# Mutational analysis of a nanobody against a bacterial copper chaperone

The nanobody covers a patch of strands, loops and neighboring helical residues on its target, a copper chaperone from the Bacteroidota/Chlorobiota group. This surface mixes aromatic side chains with threonines, lysines and acidic residues. All structures and binding outcomes described here are computed predictions, and none comes from an experiment.

Target sequence: MRIALITAVAALLSLASGAQETAKQQPTLVTTTFTVYGNCGTCKKNIERPFKEMRGVEKATWDKKTKQFTITYDPSVLTERRIKEIIAEQGYDTDDVKASDEAYGKLPKCCRYRDGNSHDEH

Starting nanobody sequence: QVQLQESGGGLVQPGGSLRLSCAASGRTGSRNTMSWFRQAPGKEREFVATASSRSDIIFYADSVQGRFTVSRDNAKNTVYLQMNSLKPEDTAVYYCAIRVFEDGVPSQQYWGQGTQVTVSS

Backbone model:
């Protein structure tokens, strides 16, 4: 009888805890925009591809005319720095993280944005 | 925050030159990138040029490569755009932007109010 009352109170606290845990399951997403220095539609695909279906990323879009990369992500899973490092691994410079010469050198010729003569024909 | 003041816009004939300036004041941080964008009537805003505070990142849009030169004076937090061989399609409002970087914080971008460049006979 005394144990049953303690069990009933614990059950009520468990229900309240369940409601509180629901808030922990909804990530707080951040949206940020920064420049990624690509030049063509193939660059758009390459820049966006690592983030497609990536855990913690809701949306990632690069606009070739503005060169703006916009990403909505869970900051407990990714940082802006890590996002820029992932982009640099694809061969693309950002404002504050540069791709290695090796990663840049693997880009198709039409995507060689550092040369300044690349064309949107790609 | 950060305030941007553009100057140097105006009316010029095709083939002419203009030099735009943009001075940043306020909390510009230890690292930043200053950029030029433009927007013609009825068109999307487009990237023109950028220069980082460390001078290791300089880029141009293909449409202005070889005609425009971006440079900066870090002591004044000022970016310049030298525009040569201007064409009617360069007619737009030119915007200065600055992106400020701080470790552990998403970067923030600030915009100027714009300066009109008109290339017309």
């Amino acid at each position: 009888m005394r144990i049953a009352l303690i069990t009933a109170v614990a059950a009520l606290l468990s229900l309240a805890s369940g409601a509180q845990e629901t808030a922990k399951q909804q990530p707080t997403l951040v949206t940020t925009t920064f420049t990624v220095y690509g030049n063509c539609g193939t660059c758009k695909k390459n820049i966006e591809r690592p983030f497609k279906e990536m855990r913690g990323v809701e949306k990632a879009t690069w606009d070739k005319k503005t060169k703006q990369f916009t990403i909505t992500y869970d900051p407990s899973v990714l940082t802006e720095r890590r996002i820029k490092e992932i982009i640099a691994e694809q061969g693309y410079d950002t404002d504050d993280v540069k791709a290695s010469d090796e990663a840049y050198g693997k880009l198709p010729k039409c995507c060689r944005y550092r040369d300044g003569n690349s064309h949107d024909e790609h | 925050q950060v305030q941007l003041q553009e100057s140097g816009g105006g009316l010029v004939q095709p083939g002419g030159s203009l030099r735009l300036s943009c001075a940043a004041s306020g909390r510009t941080g230890s690292r930043n990138t200053m950029s030029w964008f433009r927007q013609a009537p009825g068109k999307e805003r487009e990237f023109v040029a950028t220069a980082s505070s460390r001078s290791d990142i300089i880029f141009y849009a293909d449409s202005v490569q070889g005609r425009f030169t971006v440079s900066r004076d870090n002591a004044k937090n000022t970016v310049y755009l030298q525009m040569n061989s201007l064409k009617p399609e360069d007619t737009a409002v030119y915007y200065c932007a600055i992106r400020v970087f701080e470790d552990g914080v998403p970067s923030q971008q600030y915009w100027g109010q714009g300066t009109q460049v008109t290339v017309s006979s």

Numbering is sequential along each chain and follows no antibody scheme. In the starting model, the binder's CDR1 meets target Asp95 and Asp96, CDR2 surrounds target Tyr37, and CDR3 extends across target Phe34 and Asp95 to Glu80. Framework residues Phe37 and Phe47 lie against the target segment from Lys65 to Gln68. Each mutant is built on and compared with the current lead, initially the starting design.

## 1. S52R+F59V

Both mutations fall in CDR2, where Ser52 grazes target Asp95 and Phe59 rests against target Tyr37, Asp93 and Tyr113. Predicted affinity falls sharply, and the starting design remains the lead. The mutant cannot be placed reliably on the target. Crowding by arginine or loss of the aromatic ring could be responsible, but their effects cannot be separated.

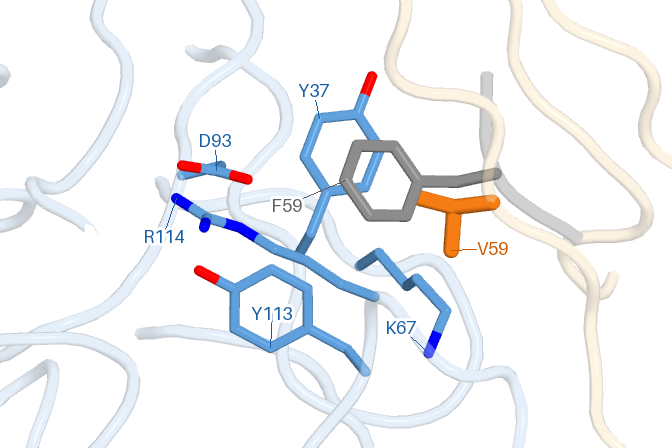
F59V near target Tyr37, Asp93 and Tyr113, with the old side chain in gray, the new one in orange and target residues in blue. Each close-up shows one of several predicted models, with close polar atoms joined by dashes; the text follows the consensus of the predictions, so the two can differ.

## 2. R99I+F101H

In CDR3, Arg99 forms a salt bridge with target Asp95, hydrogen-bonds to the backbone of target Thr33 and touches target Phe34. Binder Phe101 lies over target Asp95 and Asp96. The double mutant is predicted to bind more tightly and becomes the current lead.

Ile99 retains only the Phe34 contact, while His101 stays against both aspartates and adds a hydrogen bond to target Lys84. Elsewhere, binder Gln109 gains a hydrogen bond to target Gln68, and binder Asp56 loses its backbone bond to target Lys98. The pair plausibly suits the surface by matching a nonpolar residue to Phe34 and a polar ring to the charged patch.

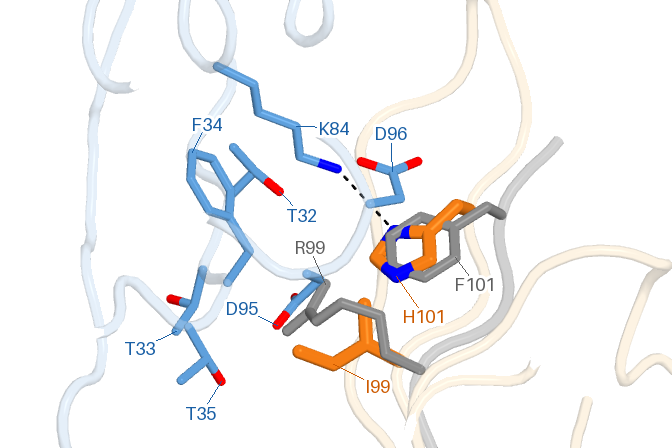
R99I+F101H beside target Thr33, Phe34, Lys84, Asp95 and Asp96.

## 3. H101Y

Tyrosine replaces the CDR3 histidine that bonds to target Lys84 and covers Asp95 and Asp96. Predicted affinity falls, so histidine stays. Tyr101 touches both aspartates and hydrogen-bonds to Asp95, but the Lys84 bond is gone. The smaller imidazole may be better placed to reach that lysine.

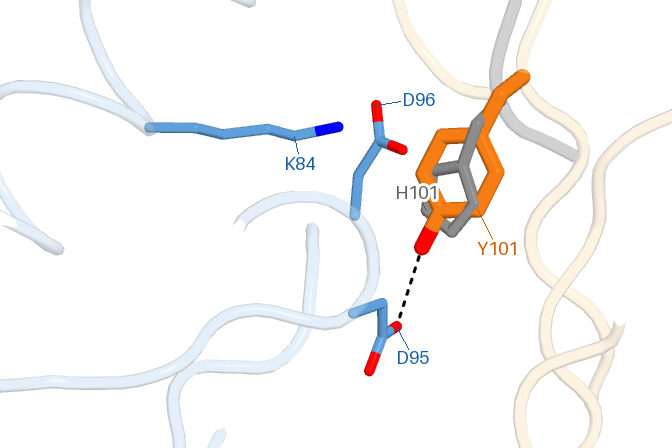
H101Y among target Lys84, Asp95 and Asp96.

## 4. I99M

Ile99, the CDR3 residue against target Phe34, becomes methionine. Predicted affinity is essentially unchanged, and the lead keeps isoleucine. Met99 makes the same contact, suggesting that either nonpolar side chain can serve. New hydrogen bonds, from binder Thr33 to the target Asp95 backbone and from binder Asp62 to target His119, bring no evident net benefit.

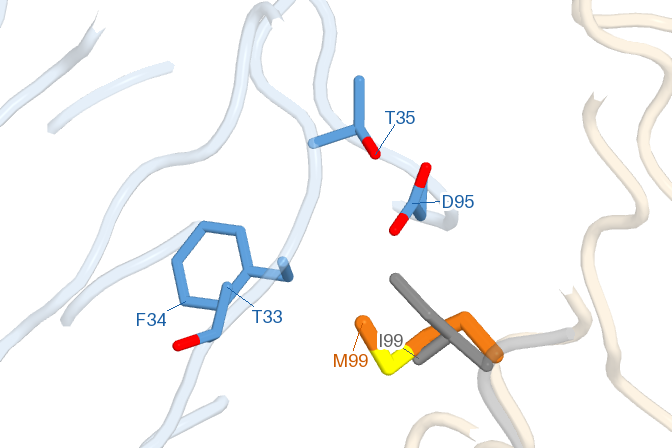
I99M next to target Thr33, Phe34, Thr35 and Asp95.

## 5. S107A

Ser107 in CDR3 hydrogen-bonds to target Glu80 through both its backbone and its side chain. With alanine here, the nanobody is predicted to bind more weakly, and the mutation is dropped. Only the backbone bond survives, so the hydroxyl appears to contribute in this lead, where the residue has little else securing it.

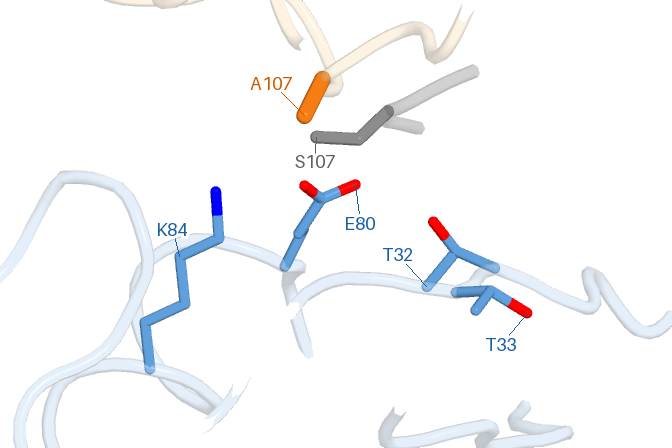
S107A with target Thr32, Thr33, Glu80 and Lys84.

## 6. P106Y+Q109T

Two CDR3 residues change: Pro106, which brushes target Glu80, and Gln109, which hydrogen-bonds to target Gln68. By the model, this mutant is less likely to bind, and neither mutation is kept.

Tyr106 reaches target Val30, but the shorter Thr109 loses Gln68 and only skims target Thr33. Binder Ile99 also loses contact with target Phe34. These losses may outweigh the new packing, although neither mutation is tested alone.

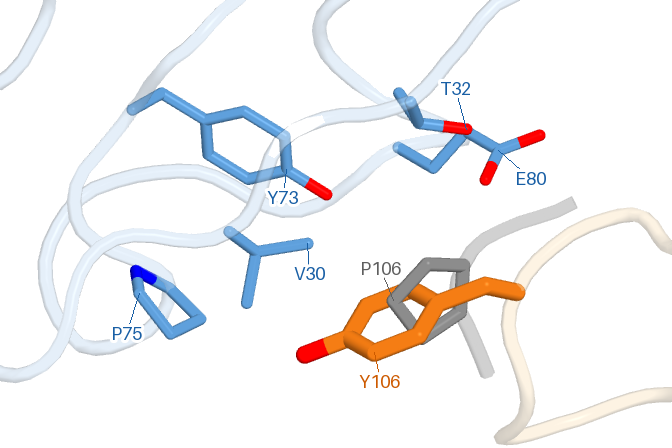
P106Y near target Val30, Thr32, Tyr73, Pro75 and Glu80.

## 7. T33A+H101F

The binder's Thr33, in CDR1, sits against target Asp95, while His101 in CDR3 contacts target Lys84, Asp95 and Asp96. Replacing both makes binding far less likely, by the model, and the lead stands. No dependable complex emerges. Each mutation removes a polar group beside the charged patch, which offers a possible explanation without showing which matters more.

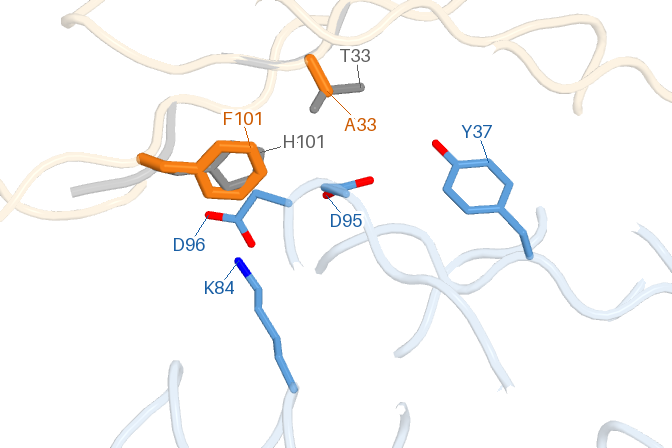
T33A+H101F laid onto the lead's pose, with target Tyr37, Lys84, Asp95 and Asp96.

## 8. F59P

Proline replaces Phe59 of CDR2, which in the current lead lies against target Tyr37 and Tyr113. Predicted affinity rises, and the mutation is carried forward.

Pro59 touches only Tyr37, but contacts shift elsewhere. Binder Arg54 forms a salt bridge with target Asp96, and His101 gains a hydrogen bond to target Asp95. A like-charge pairing of binder Glu44 with target Asp63 disappears, while one between binder Arg31 and target Lys84 appears. Proline's constrained backbone may seat the loops better against the acidic patch.

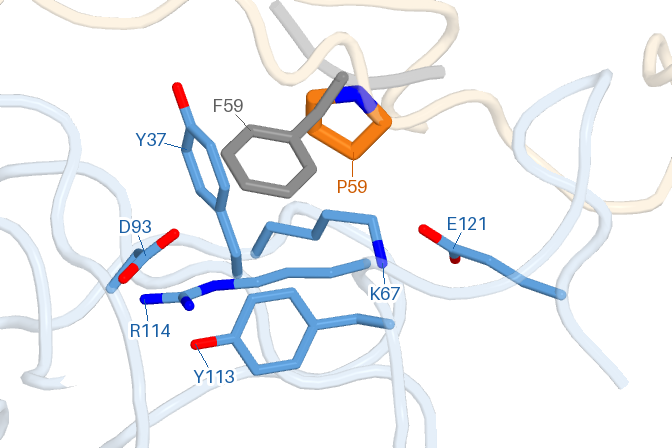
F59P with nearby target residues, including Tyr37, Asp93 and Tyr113.

## 9. Q109G

Gln109 of CDR3 makes only glancing contact with target Gln68 in this lead. The glycine mutant is predicted to bind much more weakly and is discarded. Its position on the target is uncertain, and so small a contact does not explain so large a loss. Glycine might make the end of CDR3 too flexible.

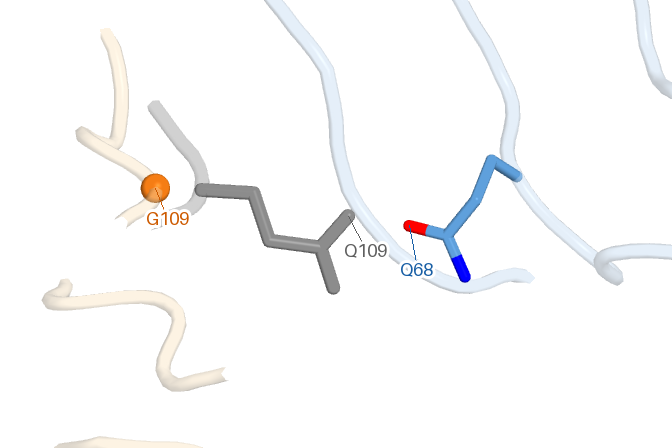
Q109G superimposed on the lead's pose beside target Gln68.

## 10. I58T+I99L

Ile58 in CDR2 has no consistent contact with the target, whereas Ile99 in CDR3 leans on target Phe34. A steep fall in predicted affinity follows, and both isoleucines stay. The model finds no well-defined binding mode. Threonine may weaken the binder's internal packing, or leucine's branching may fit less well than isoleucine or methionine, but the cause is unresolved.

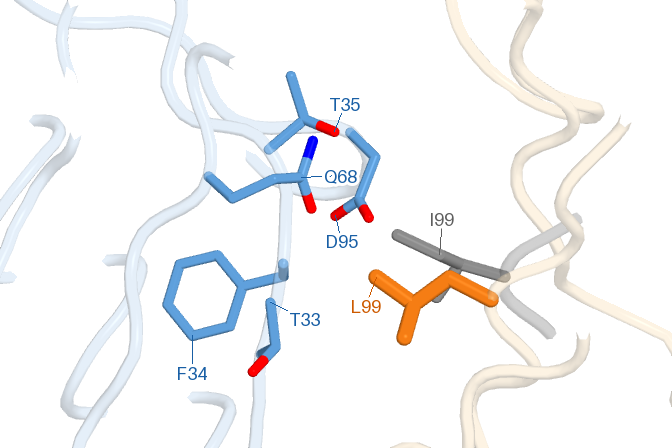
I99L near target Thr33, Phe34, Thr35, Gln68 and Asp95.

## 11. R54N

Asparagine replaces Arg54, the CDR2 residue that forms a salt bridge with target Asp96. The mutant is more likely to bind, by the model, and takes over as the current lead. Asn54 holds the same aspartate through a hydrogen bond. A short amide may cost less to immobilize than a long arginine, which could offset the lost charge pairing.

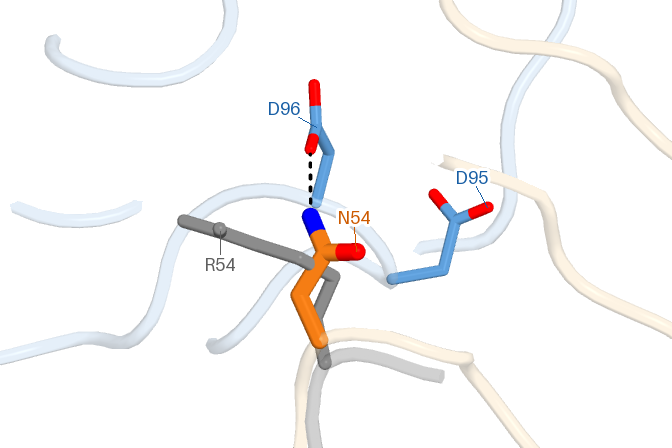
R54N beside target Asp95 and Asp96.

## 12. S107A

Alanine is tested again at this CDR3 position. The Ser107 backbone now hydrogen-bonds to target Thr32, Glu80 and the backbone of target Thr33, and its hydroxyl also bonds to Glu80. Predicted affinity stays about level, and serine is retained.

Ala107 preserves all the backbone bonds, although the hydroxyl bond is lost, as is the bond from binder Gln109 to target Gln68. The fuller backbone pairing may make the hydroxyl more dispensable than in mutant 5.

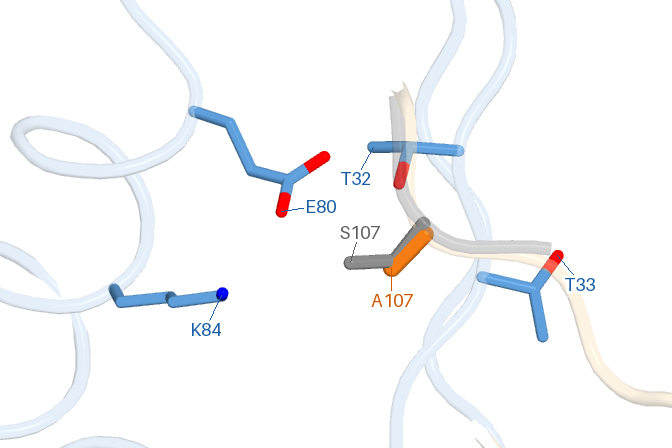
S107A alongside target Thr32, Thr33, Glu80 and Lys84.

## 13. H101F

This mutation restores the original phenylalanine in CDR3, where His101 now hydrogen-bonds to target Lys84 and Asp95 and touches Asp96. The revertant is predicted to bind far more weakly and is set aside.

It has no reliable docked arrangement. Phenylalanine can form neither hydrogen bond, so the result, together with mutants 3 and 7, suggests that a polar ring matters here. The starting design may have accommodated Phe101 because its Arg99 supplied a partner for target Asp95.

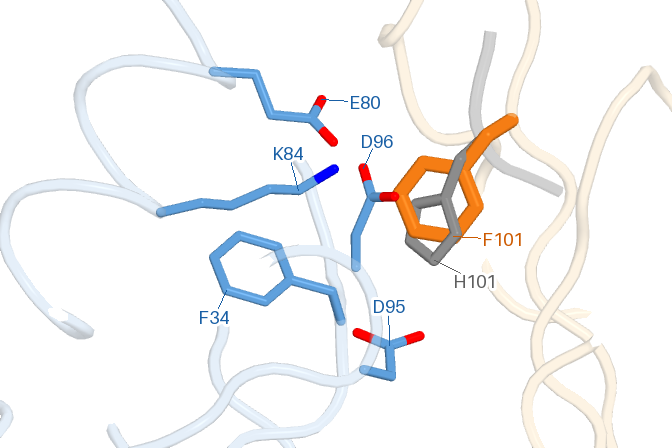
H101F overlaid on the lead's pose, with target Phe34, Glu80, Lys84, Asp95 and Asp96.

## 14. D56Y+P59V

Within CDR2, Asp56 has no persistent target partner and Pro59 rests on target Tyr37. Predicted affinity falls markedly, leaving the lead unchanged.

Val59 still touches Tyr37, and Tyr56 finds no regular partner. However, binder Ser52 loses its bond to the target Asp95 backbone, Ile57 leaves target Arg114, and Ser107 no longer pairs with the backbone of target Thr33. Either mutation could have reshaped CDR2 and shifted the binder.

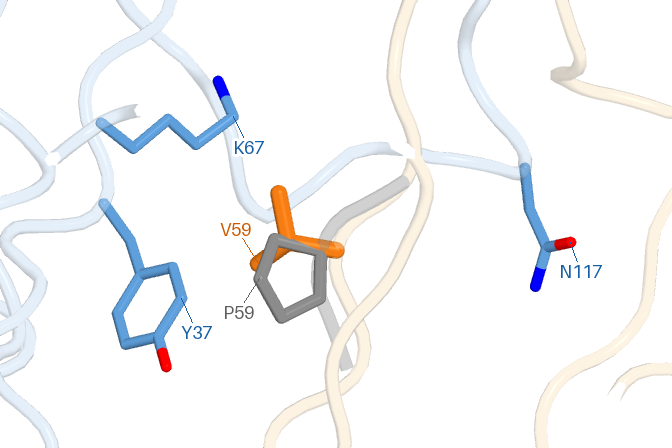
P59V near target Tyr37, Lys67 and Asn117.

## 15. S52F+S107W

Aromatic residues replace Ser52 in CDR2, which bonds to the target Asp95 backbone, and Ser107 in CDR3, which bonds to target Thr32, Thr33 and Glu80. By the model, the mutant is much less likely to bind, and both serines remain. No convincing placement is found. Both positions lie close to the target backbone, where a bulky ring probably lacks room, though either mutation alone might account for the loss.

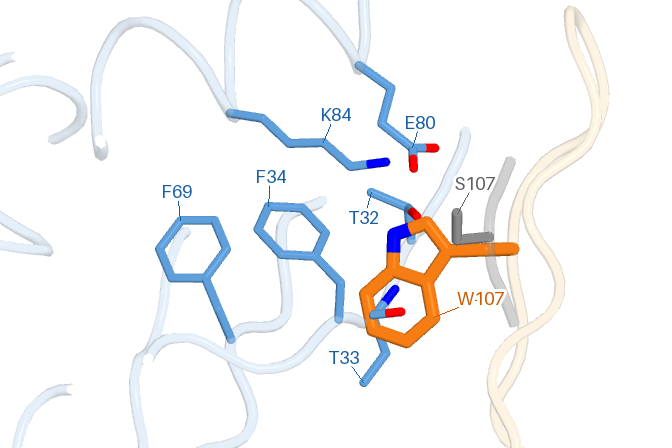
S107W laid onto the lead's pose among target Thr32, Thr33, Phe34 and Glu80.

## 16. D56G

Asp56 of CDR2, which makes no lasting contact with the target, is changed alone to glycine. The result is a large fall in predicted affinity, and aspartate is kept. Gly56 brushes target Glu121 and His122, and the backbone bond between binder Ser107 and target Thr33 disappears. Local contacts do not explain the loss, but aspartate may help maintain the shape of CDR2.

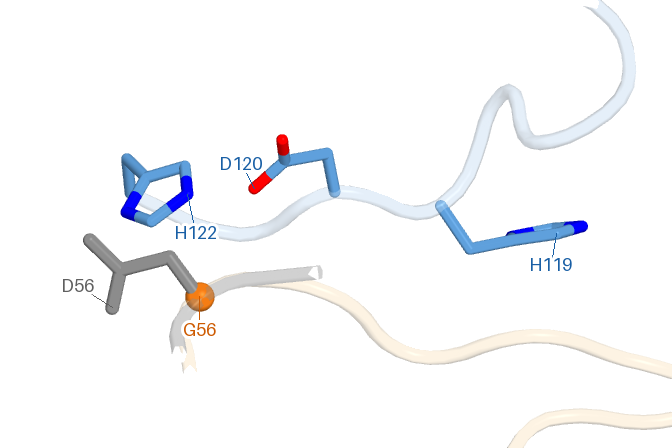
D56G with target His119, Asp120 and His122.

## 17. P59M

Methionine takes the place of Pro59, the CDR2 residue against target Tyr37. This mutant is predicted to bind much more weakly and is not retained.

Met59 reaches both Tyr37 and Tyr113 of the target, as phenylalanine did. Binder Ser52 loses its bond to target Asp95, Ile57 trades target Arg114 for Asp95, and binder Glu44 again approaches the like charge of target Asp63. Across the variants at position 59, backbone geometry seems to matter more than the extent of side-chain packing.

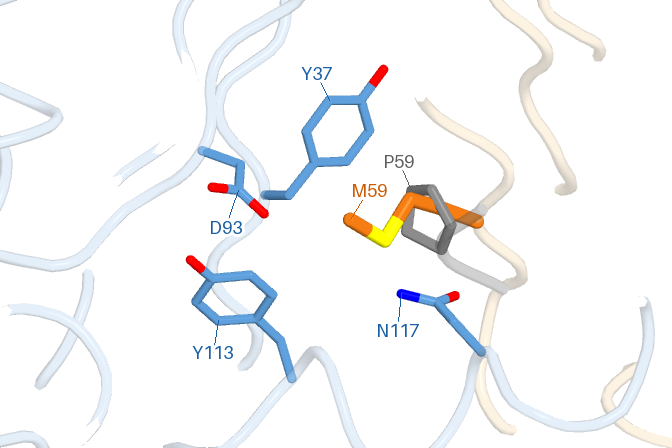
P59M beside target Tyr37, Asp93, Tyr113 and Asn117.

## 18. S107N

Ser107, which links CDR3 to target Thr32, Thr33 and Glu80, becomes asparagine. Predicted affinity falls substantially, so the lead keeps serine. The Asn107 side chain bonds to Glu80 and the target Thr33 backbone, but its own backbone retains only the Thr32 bond. The larger side chain apparently displaces the close backbone pairing that serine and alanine allow.

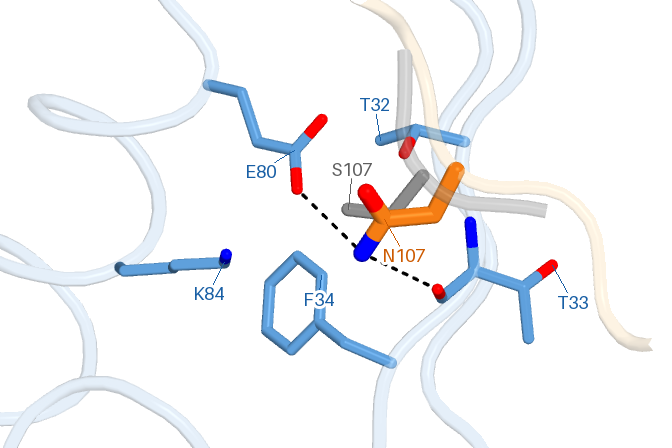
S107N among target Thr32, Thr33, Phe34, Glu80 and Lys84.

## The resulting design and the target's preferences

The best design overall is mutant 11, which carries R54N+F59P+R99I+F101H. It is predicted to bind far more tightly than the starting nanobody, and its interface is modelled with confidence.

Final sequence: QVQLQESGGGLVQPGGSLRLSCAASGRTGSRNTMSWFRQAPGKEREFVATASSNSDIIPYADSVQGRFTVSRDNAKNTVYLQMNSLKPEDTAVYYCAIIVHEDGVPSQQYWGQGTQVTVSS

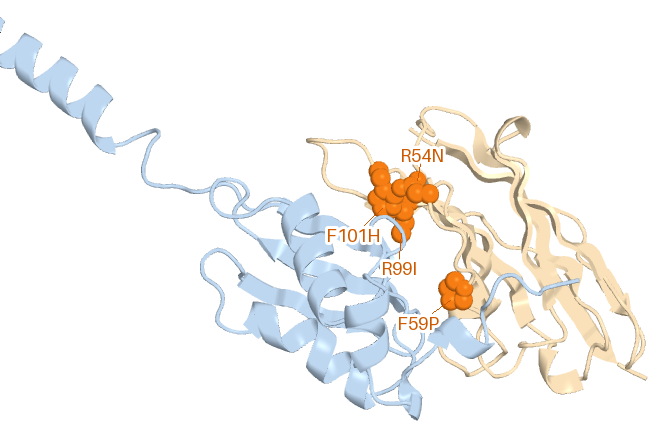
The whole final complex, with the target in pale blue, the binder in pale orange and the side chains of R54N+F59P+R99I+F101H as orange spheres.

The predictions favor compact hydrogen-bonding side chains around target Lys84, Asp95 and Asp96. Binder His101 bridges Lys84 and Asp95, binder Thr33 and Ser52 also bond to Asp95, and Asn54 engages Asp96. The target's aromatic residues take modest nonpolar partners: isoleucine or methionine at binder position 99 against Phe34, and proline at 59, beside Ile57, against Tyr37.

Along the target strand at Thr32 and Thr33, the model prefers a small residue at binder position 107 that leaves the backbones free to pair, with serine the most consistent choice. Framework Phe37 and Phe47, never varied here, cover target Lys65 to Gln68, and binder Gln109 adds a hydrogen bond to Gln68.

The predictions argue against phenylalanine or tyrosine at binder position 101, larger residues at 107, replacement of Pro59, and glycine at 56 or 109, even where those positions appear to touch little. Overall, they favor short, chemically matched side chains on loops that keep their shape.